The target is an EthD domain-containing protein from an unclassified Arthrobacter: MPTSIYFVQTNAVGGEDEEFNHWYDNVHLPEILQIPGFVAAQRFEFDAEATTAPAPDYRYVAVYEVEGSGAEAAAALRRAIPLLQMSETLDASRSLVLYKAITDRIVAP

The starting binder is an 81-residue minibinder: MELDDEEVRAAYILIEAMSDIAEEFIYLGSKKKWEKLREIYKEAIEFLEEQGLDPDYSDSYDYEEEEKEEAKEEILEIINQ

This is the structural model for those sequences.
């Protein structure tokens, strides 16, 4: 059960979504999951067909589940970032935020 | 003749400086500059490991912010060549 999540919002450089998603799924996620404290990840795309909500600023979200100390995971991530294989298809306007769990995991009856 | 404190100190400061740059550099989207940063960072890590030292200690290392800022300027000059 995670103690925190990294909530990562991204866009692909215009017209590059296929290459962006391929890199993210096959190179980036596996590298992040090798970082101490990062135990699971799932990616999401804005579902315009399922909602009437306005389009968000970011088309893609990655949620990384963190176990253990969030501070230690943040430090480990900061140390790992310069070693990652990055893609020019990742748009510069990304958001990366650590959120601490404030409840247990609650499931529907 | 043995590794002196100044070379070890420089490596630890470089690691911190490059971590700061990596956060900003990703936003610039330049793969060529990224690969140069990655190479320098790996060299600093490997240097410390060859000396039997823990590169992760850099986030606890006692240095002046001015020293880190000077290192950032030097790294940026190299990357932008």
């Amino acid at each position: 059960m995670p103690t925190s999540i990294y909530f990562v919002q991204t866009n692909a450089v215009g017209g590059e979504d296929e290459e962006f998603n391929h890199w993210y799924d096959n190179v980036h996620l596996p590298e992040i999951l090798q970082i101490p404290g990062f135990v699971a990840a799932q990616r999401f795309e804005f579902d315009a067909e399922a909602t009437t909500a306005p389009a968000p600023d970011y088309r893609y979200v990655a949620v990384y589940e963190v176990e253990g100390s969030g501070a230690e995971a943040a430090a480990a991530l900061r140390r790992a970032i310069p070693l990652l294989q990055m893609s020019e298809t990742l748009d510069a306007s990304r958001s990366l935020v650590l959120y601490k769990a404030i409840t247990d995991r609650i499931v529907a009856p | 003749m043995e590794l002196d404190d100044e070379e070890v100190r420089a490596a630890y400061i470089l690691i911190e400086a490059m971590s700061d740059i990596a956060e900003e550099f990703i936003y610039l989207g330049s793969k060529k500059k990224w690969e140069k940063l990655r190479e320098i960072y790996k060299e600093a890590i490997e240097f410390l490991e060859e000396q039997g030292l823990d590169p992760d200690y850099s986030d606890s290392y006692d240095y002046e912010e001015e020293e880190k800022e000077e290192a950032k300027e030097e790294i940026l000059e190299i990357i932008n060549q």

The site centers on a target helix carrying R78, R79, I81, P82 and L83, and the loop that follows, from L84 to R94. The binder meets it with its first three helices and the loop after helix 1. Every structure and binding effect here is a computational prediction, not a measurement. Each mutant is built on the incumbent, the best design up to that point.

The first mutant combines Y27V and Y41F. The binder's loop residue Y27 rests on target A92, while Y41, in helix 2, hydrogen-bonds to the backbone of target R79 and packs against R79, P82 and L83. In terms of predicted binding, the pair is a step backward. No reliable pose emerges. Phenylalanine cannot make the hydroxyl's hydrogen bond, but the ring lost at 27 could equally be responsible.

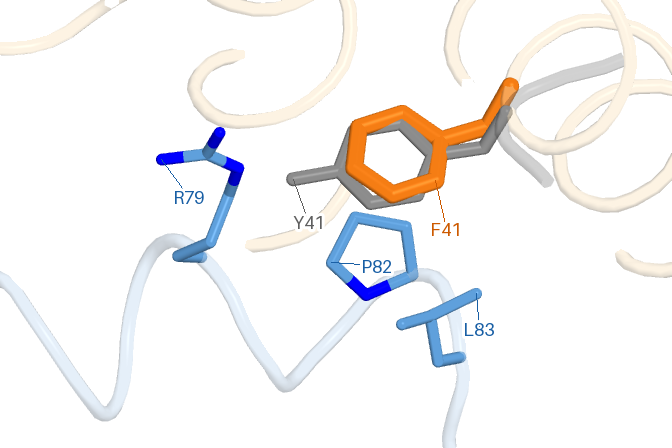
Y41F beside target R79, P82 and L83, with the old side chain gray, the new one orange and target residues blue. Here and below, any dashes link polar atoms that lie close in one sampled model; the text follows the consensus of the predictions, so the two can differ.

Next come E23Q and Y41G. E23, in helix 1, only grazes target R78, and Y41 lies across target R79, P82 and L83. Predicted binding worsens sharply, and the model cannot place the binder with confidence. Glycine removes the whole ring and tends to loosen a helix, though the charge removed at 23 may also count.

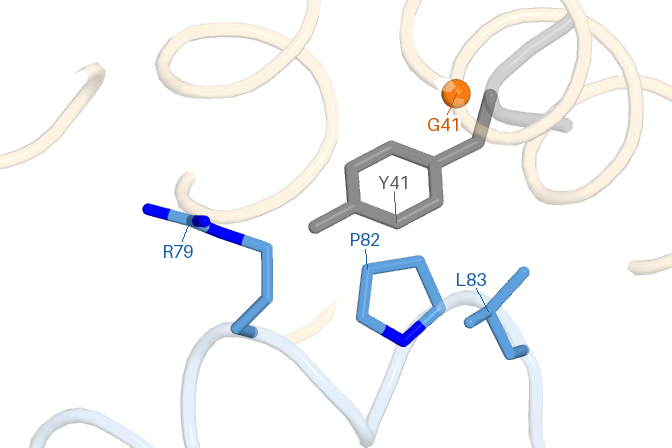
Y41G, laid onto the earlier pose, with target R79, P82 and L83.

G29N and Y41L pair a loop glycine that has no steady target contact with the same tyrosine. Together they greatly weaken the predicted interaction, again leaving no trustworthy pose. Three different substitutes for Y41 have now fared badly, which suggests that its ring and hydroxyl matter, although each came with a second replacement.

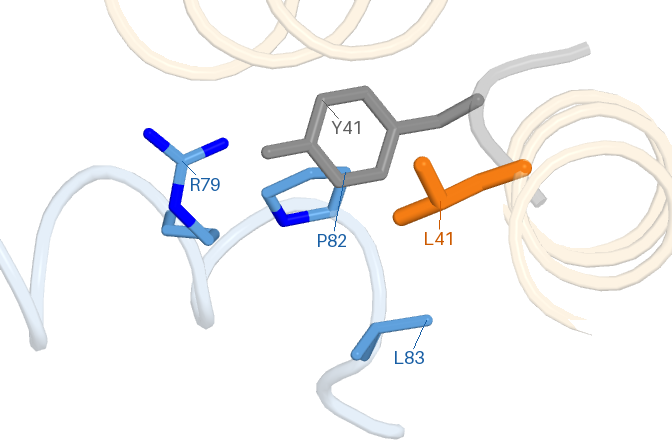
Y41L with target R79, P82 and L83.

I15W and I26Q replace two isoleucines. I15, in helix 1, has no consistent contact with the target, and I26, in the loop, packs against target R94. The predicted effect is strongly unfavorable, and the pose is uncertain. Tryptophan might crowd the binder's own fold, or glutamine might be too polar for the spot I26 fills.

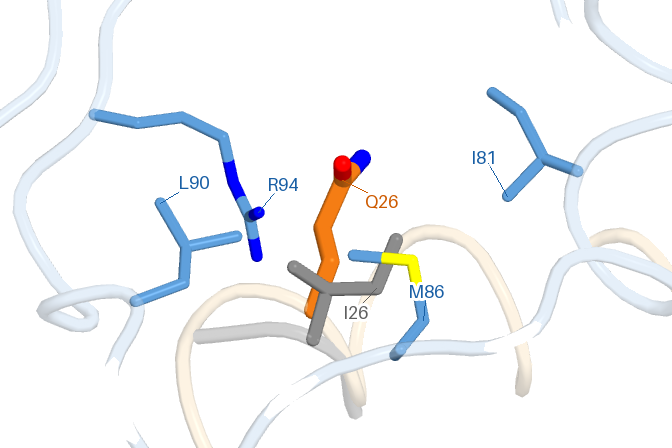
I26Q, laid onto the earlier pose, with target I81, M86, L90 and R94.

D59L changes a helix 3 aspartate that just brushes target A75 and R79. For predicted binding, this is an improvement. L59 packs against R79, and elsewhere the binder's Y27 picks up target M86. Arginine has a hydrocarbon stem beneath its charged tip, and covering that is probably worth more here than a loosely placed negative charge. The D59L mutant becomes the incumbent.

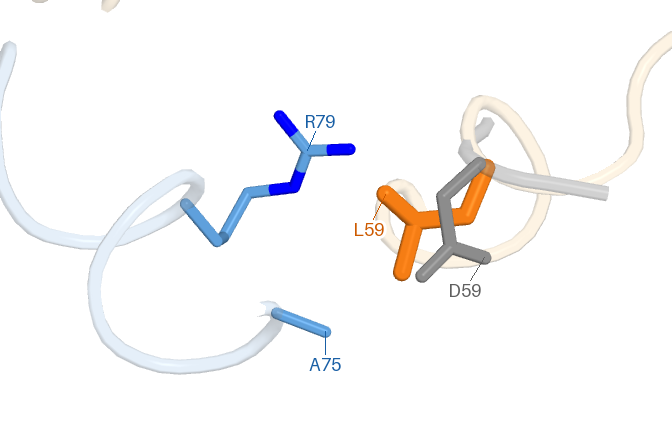
D59L with target A75 and R79.

A22R and Y27F come next. A22, in helix 1, sits against target P82, and Y27 now leans on target M86. In the prediction, binding worsens severely, with no dependable pose. An arginine may not fit where a methyl group meets the proline, and it brings positive charge to an arginine-rich surface. The missing hydroxyl at 27 is a possible cause too.

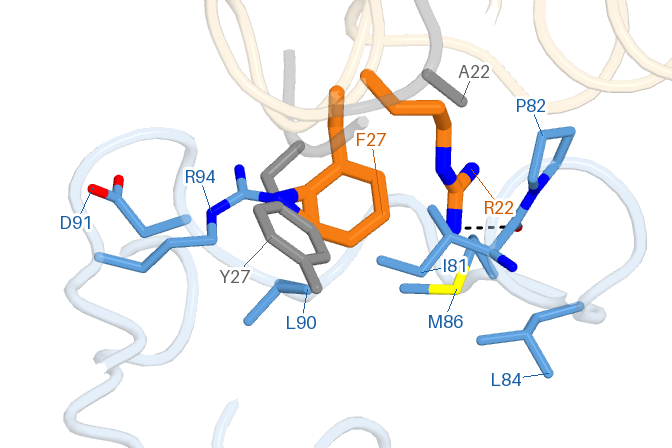
Y27F and A22R with target residues including I81, P82, M86 and R94.

I26V shortens the loop isoleucine, which in the incumbent packs against target I81, M86 and R94. It leaves the predicted interaction about where it was. V26 keeps R94 and touches A92 in place of the other two, while the binder's E23 and Y27 lose their packing on target R78 and M86, respectively. A smaller branched hydrophobe seems adequate, but the incumbent keeps I26.

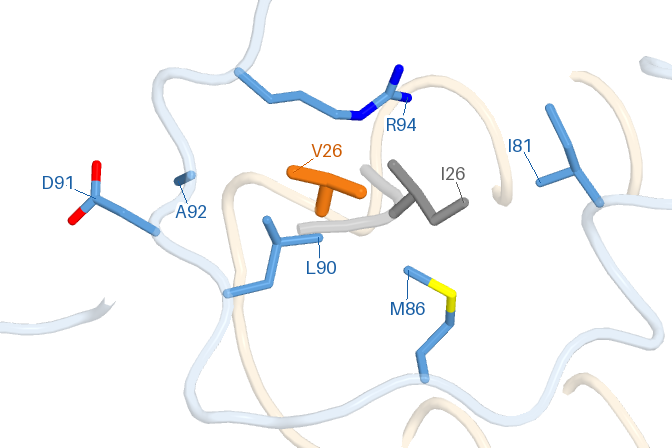
I26V with target residues including I81, M86, A92 and R94.

W34Q replaces a helix 2 tryptophan that covers target I81, P82 and M86 and hydrogen-bonds to the backbone of L84. The computed effect on binding is unfavorable. Q34 touches only M86, where it also finds a backbone hydrogen bond. The binder's A22 and E23 gain contact with target I81, but its Y27 and K31 lose packing on the target loop. Glutamine presumably cannot match the indole's broad nonpolar face.

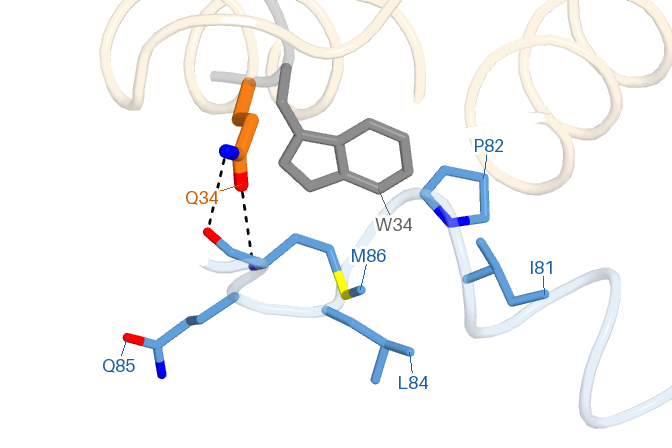
W34Q with target I81, P82, L84, Q85 and M86.

E16Y alters a helix 1 glutamate that forms salt bridges with target R78 and R79, plus a backbone hydrogen bond with R78. Predicted binding takes a step backward. Y16 merely skims R78, and the binder's Y27 comes off target M86. The likely cost is the lost charge pairing, which a neutral ring does not replace.

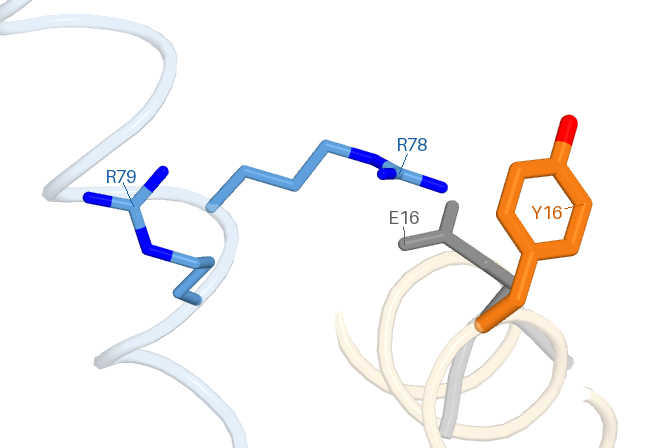
E16Y with target R78 and R79.

R38F replaces a helix 2 arginine that packs against target L83 and hydrogen-bonds to its backbone. Modelled binding worsens markedly, and no convincing pose is found. Phenylalanine might seem a natural partner for leucine, but it has no donor for the backbone carbonyl, and its rigid ring may fit poorly.

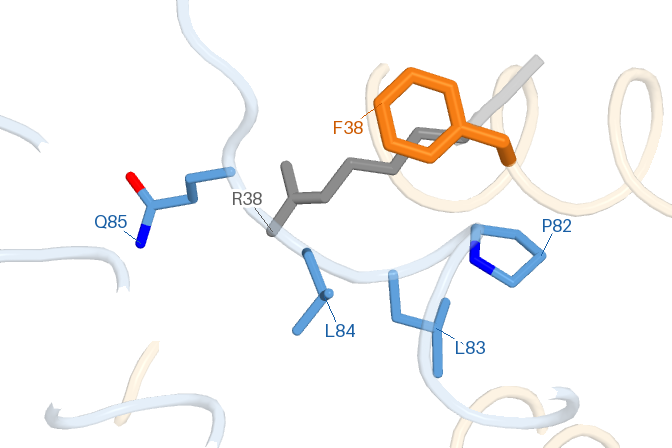
R38F with target P82, L83, L84 and Q85.

R38A cuts that same arginine, the partner of target L83, down to a methyl group. This greatly weakens the predicted interaction. A38 scarcely reaches target P82 and L83, and the binder's K42, L59 and Y27 lose their packing on target L83, R79 and M86, respectively. With both a large and a small hydrophobe doing badly on their own, the position appears to need arginine's reach and hydrogen bonding.

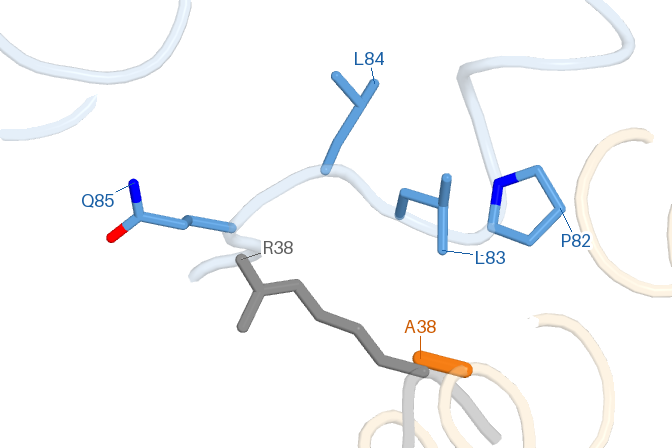
R38A with target P82, L83, L84 and Q85.

E16K and I26V together change the glutamate paired with target R78 and R79 and the isoleucine against target I81, M86 and R94. The prediction is unfavorable. K16 puts a positive charge close to R78, V26 packs against M86, L90 and R94, and the binder's K31 lets go of target E88. Since I26V alone made little difference, the charge reversal is the likelier cause, in keeping with E16Y.

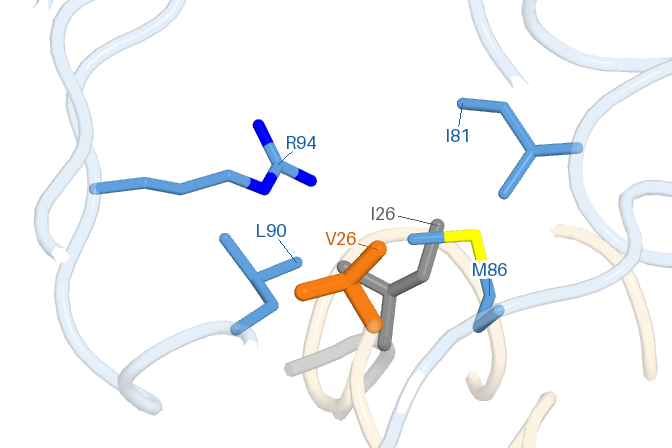
I26V with target I81, M86, L90 and R94.

I15E and L59Q act on either side of one target residue: I15 lightly touches R79, and L59 packs against it. For predicted binding this is a large step backward, without a credible pose. Glutamine may give up the nonpolar packing leucine supplied, and a charge at 15 may unsettle the binder's fold, but the two effects cannot be separated.

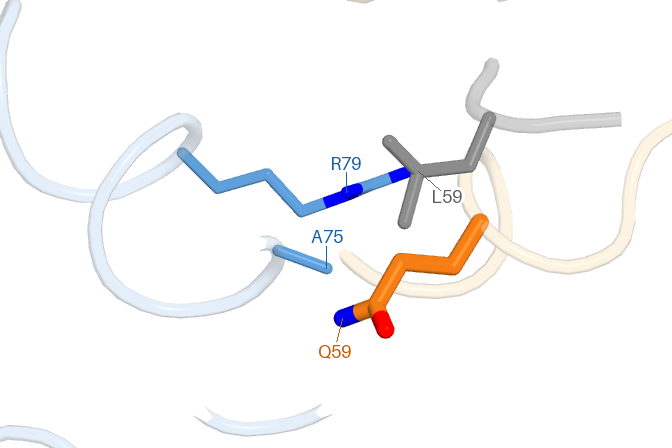
L59Q with target A75 and R79.

G29M is combined with W34Q, pairing the loop glycine, which has no steady contact, with the tryptophan over target I81, P82 and M86. Predicted binding holds. Q34 again engages M86, the binder's L28 gains target A92, and R38 moves its hydrogen bond from target L83 to L84. Because W34Q alone was a loss, G29M appears to compensate. M29 has no steady target contact itself, so it may work by shaping the loop. The incumbent is unchanged.

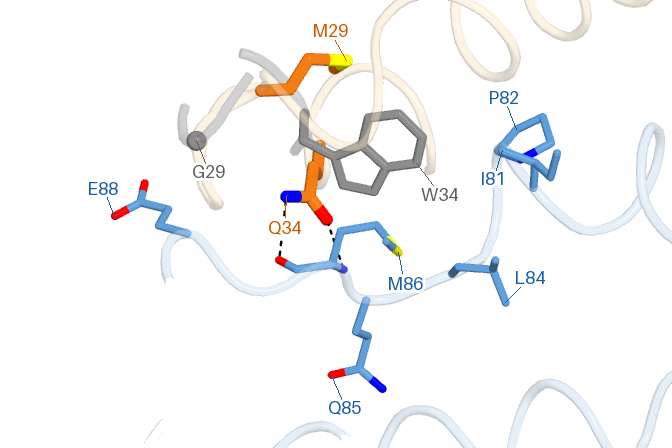
W34Q and G29M with target residues including I81, P82, M86 and E88.

G29L and I45N change the loop glycine and a helix 2 isoleucine, neither in steady contact with the target. The pair strengthens the predicted interaction. N45 hydrogen-bonds to target R79, while L29 stays off the target. The binder's E24 and I26 gain backbone hydrogen bonds with target R94 and its A22 gains I81, though K31 loses its backbone bond with target E88. The new polar contact, a firmer loop or both could account for the gain. Both replacements join the incumbent.

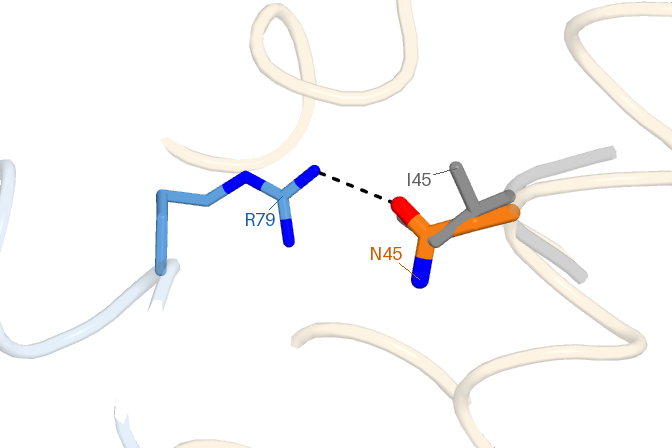
I45N with target R79.

M1S and E35D replace the N-terminal methionine, which makes no lasting target contact, and a helix 2 glutamate that grazes target M86. The computed effect is favorable. Neither new residue holds a contact with the target, and the binder's W34 loses its packing on target P82, so the contacts do not explain the gain. Both replacements are carried forward.

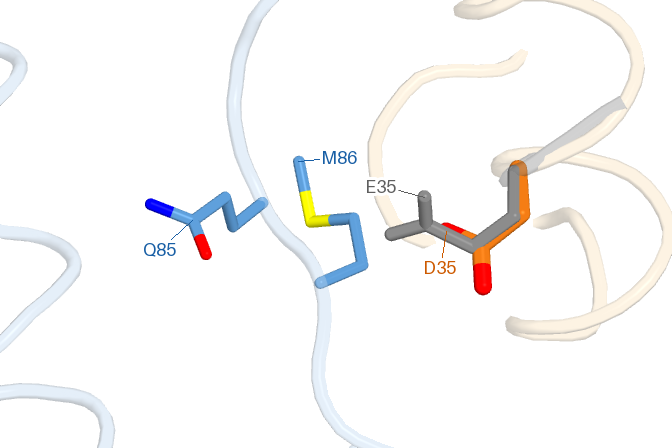
E35D with target Q85 and M86.

S19W and W34L move bulk between two helices. S19, in helix 1, packs against target R78, and W34 lies on target I81 and M86 and bonds to the L84 backbone. Predicted binding worsens drastically, with no reliable pose. Tryptophan may be too big for the space beside R78, and leucine lacks both the indole's breadth and its donor. Either could be enough.

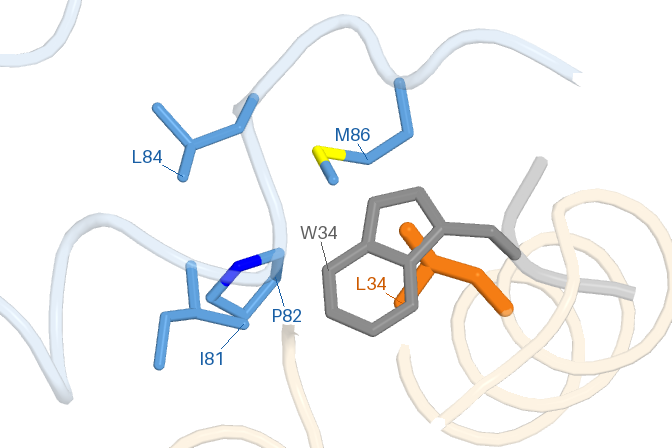
W34L with target I81, P82, L84 and M86.

E23D and E24K change neighboring helix 1 glutamates. E23 now packs against target R78 and forms a salt bridge with it, and E24 makes a backbone hydrogen bond with target R94. The pair greatly weakens the predicted interaction and leaves the pose in doubt. Aspartate may be too short to reach R78, and lysine may be repelled by R94.

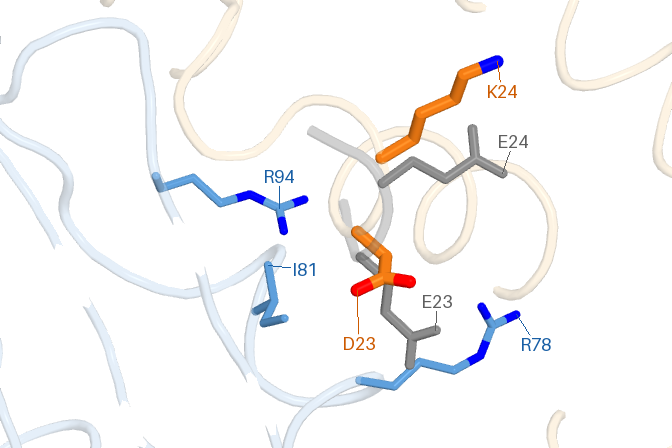
E23D and E24K with target R78, I81 and R94.

The best design carries M1S, G29L, E35D, I45N and D59L. It is predicted to bind far better than the starting binder, and its modelled interface is confident.

Its sequence is: SELDDEEVRAAYILIEAMSDIAEEFIYLLSKKKWDKLREIYKEANEFLEEQGLDPDYSLSYDYEEEEKEEAKEEILEIINQ

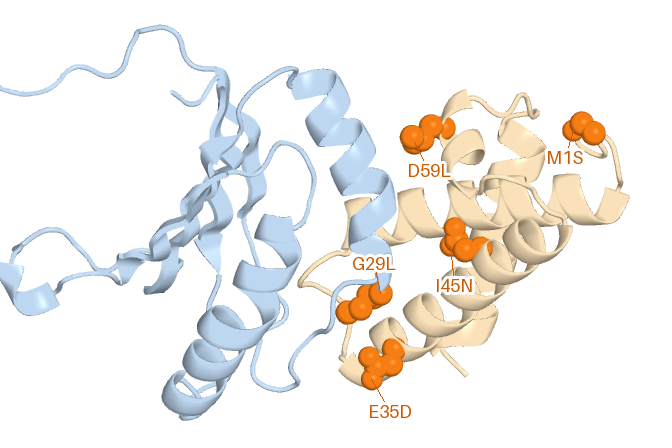
The whole final complex, with the target pale blue, the binder pale orange and side chains that differ from the start as orange spheres.

The predictions favor a binder that meets the target's arginines with both charge and packing. Target R78 takes the binder's acidic E16, D20 and E23, with a small S19 alongside. Target R79 takes a salt bridge from D56, hydrogen bonds from Y41 and N45, and nonpolar cover from L59.

Across target I81 to M86, they favor side chains that pack while donating a hydrogen bond to the backbone, namely W34 and R38, with Y41 and a small A22 against the same stretch. The binder's loop does well with a branched hydrophobe at 26 and tyrosine at 27, which in the final model nestles among target V8, T10, M86, L90 and R94 and hydrogen-bonds to H28. Leucine or methionine at 29 may help indirectly.

The clearest things to avoid are trading R38 for a hydrophobe, removing the negative charge at 16, and shrinking W34 without compensation. On the weaker evidence of paired replacements, the predictions also discourage losing either tyrosine at 27 or 41, adding bulk at 19 or 22, and bringing more positive charge toward the target's arginines.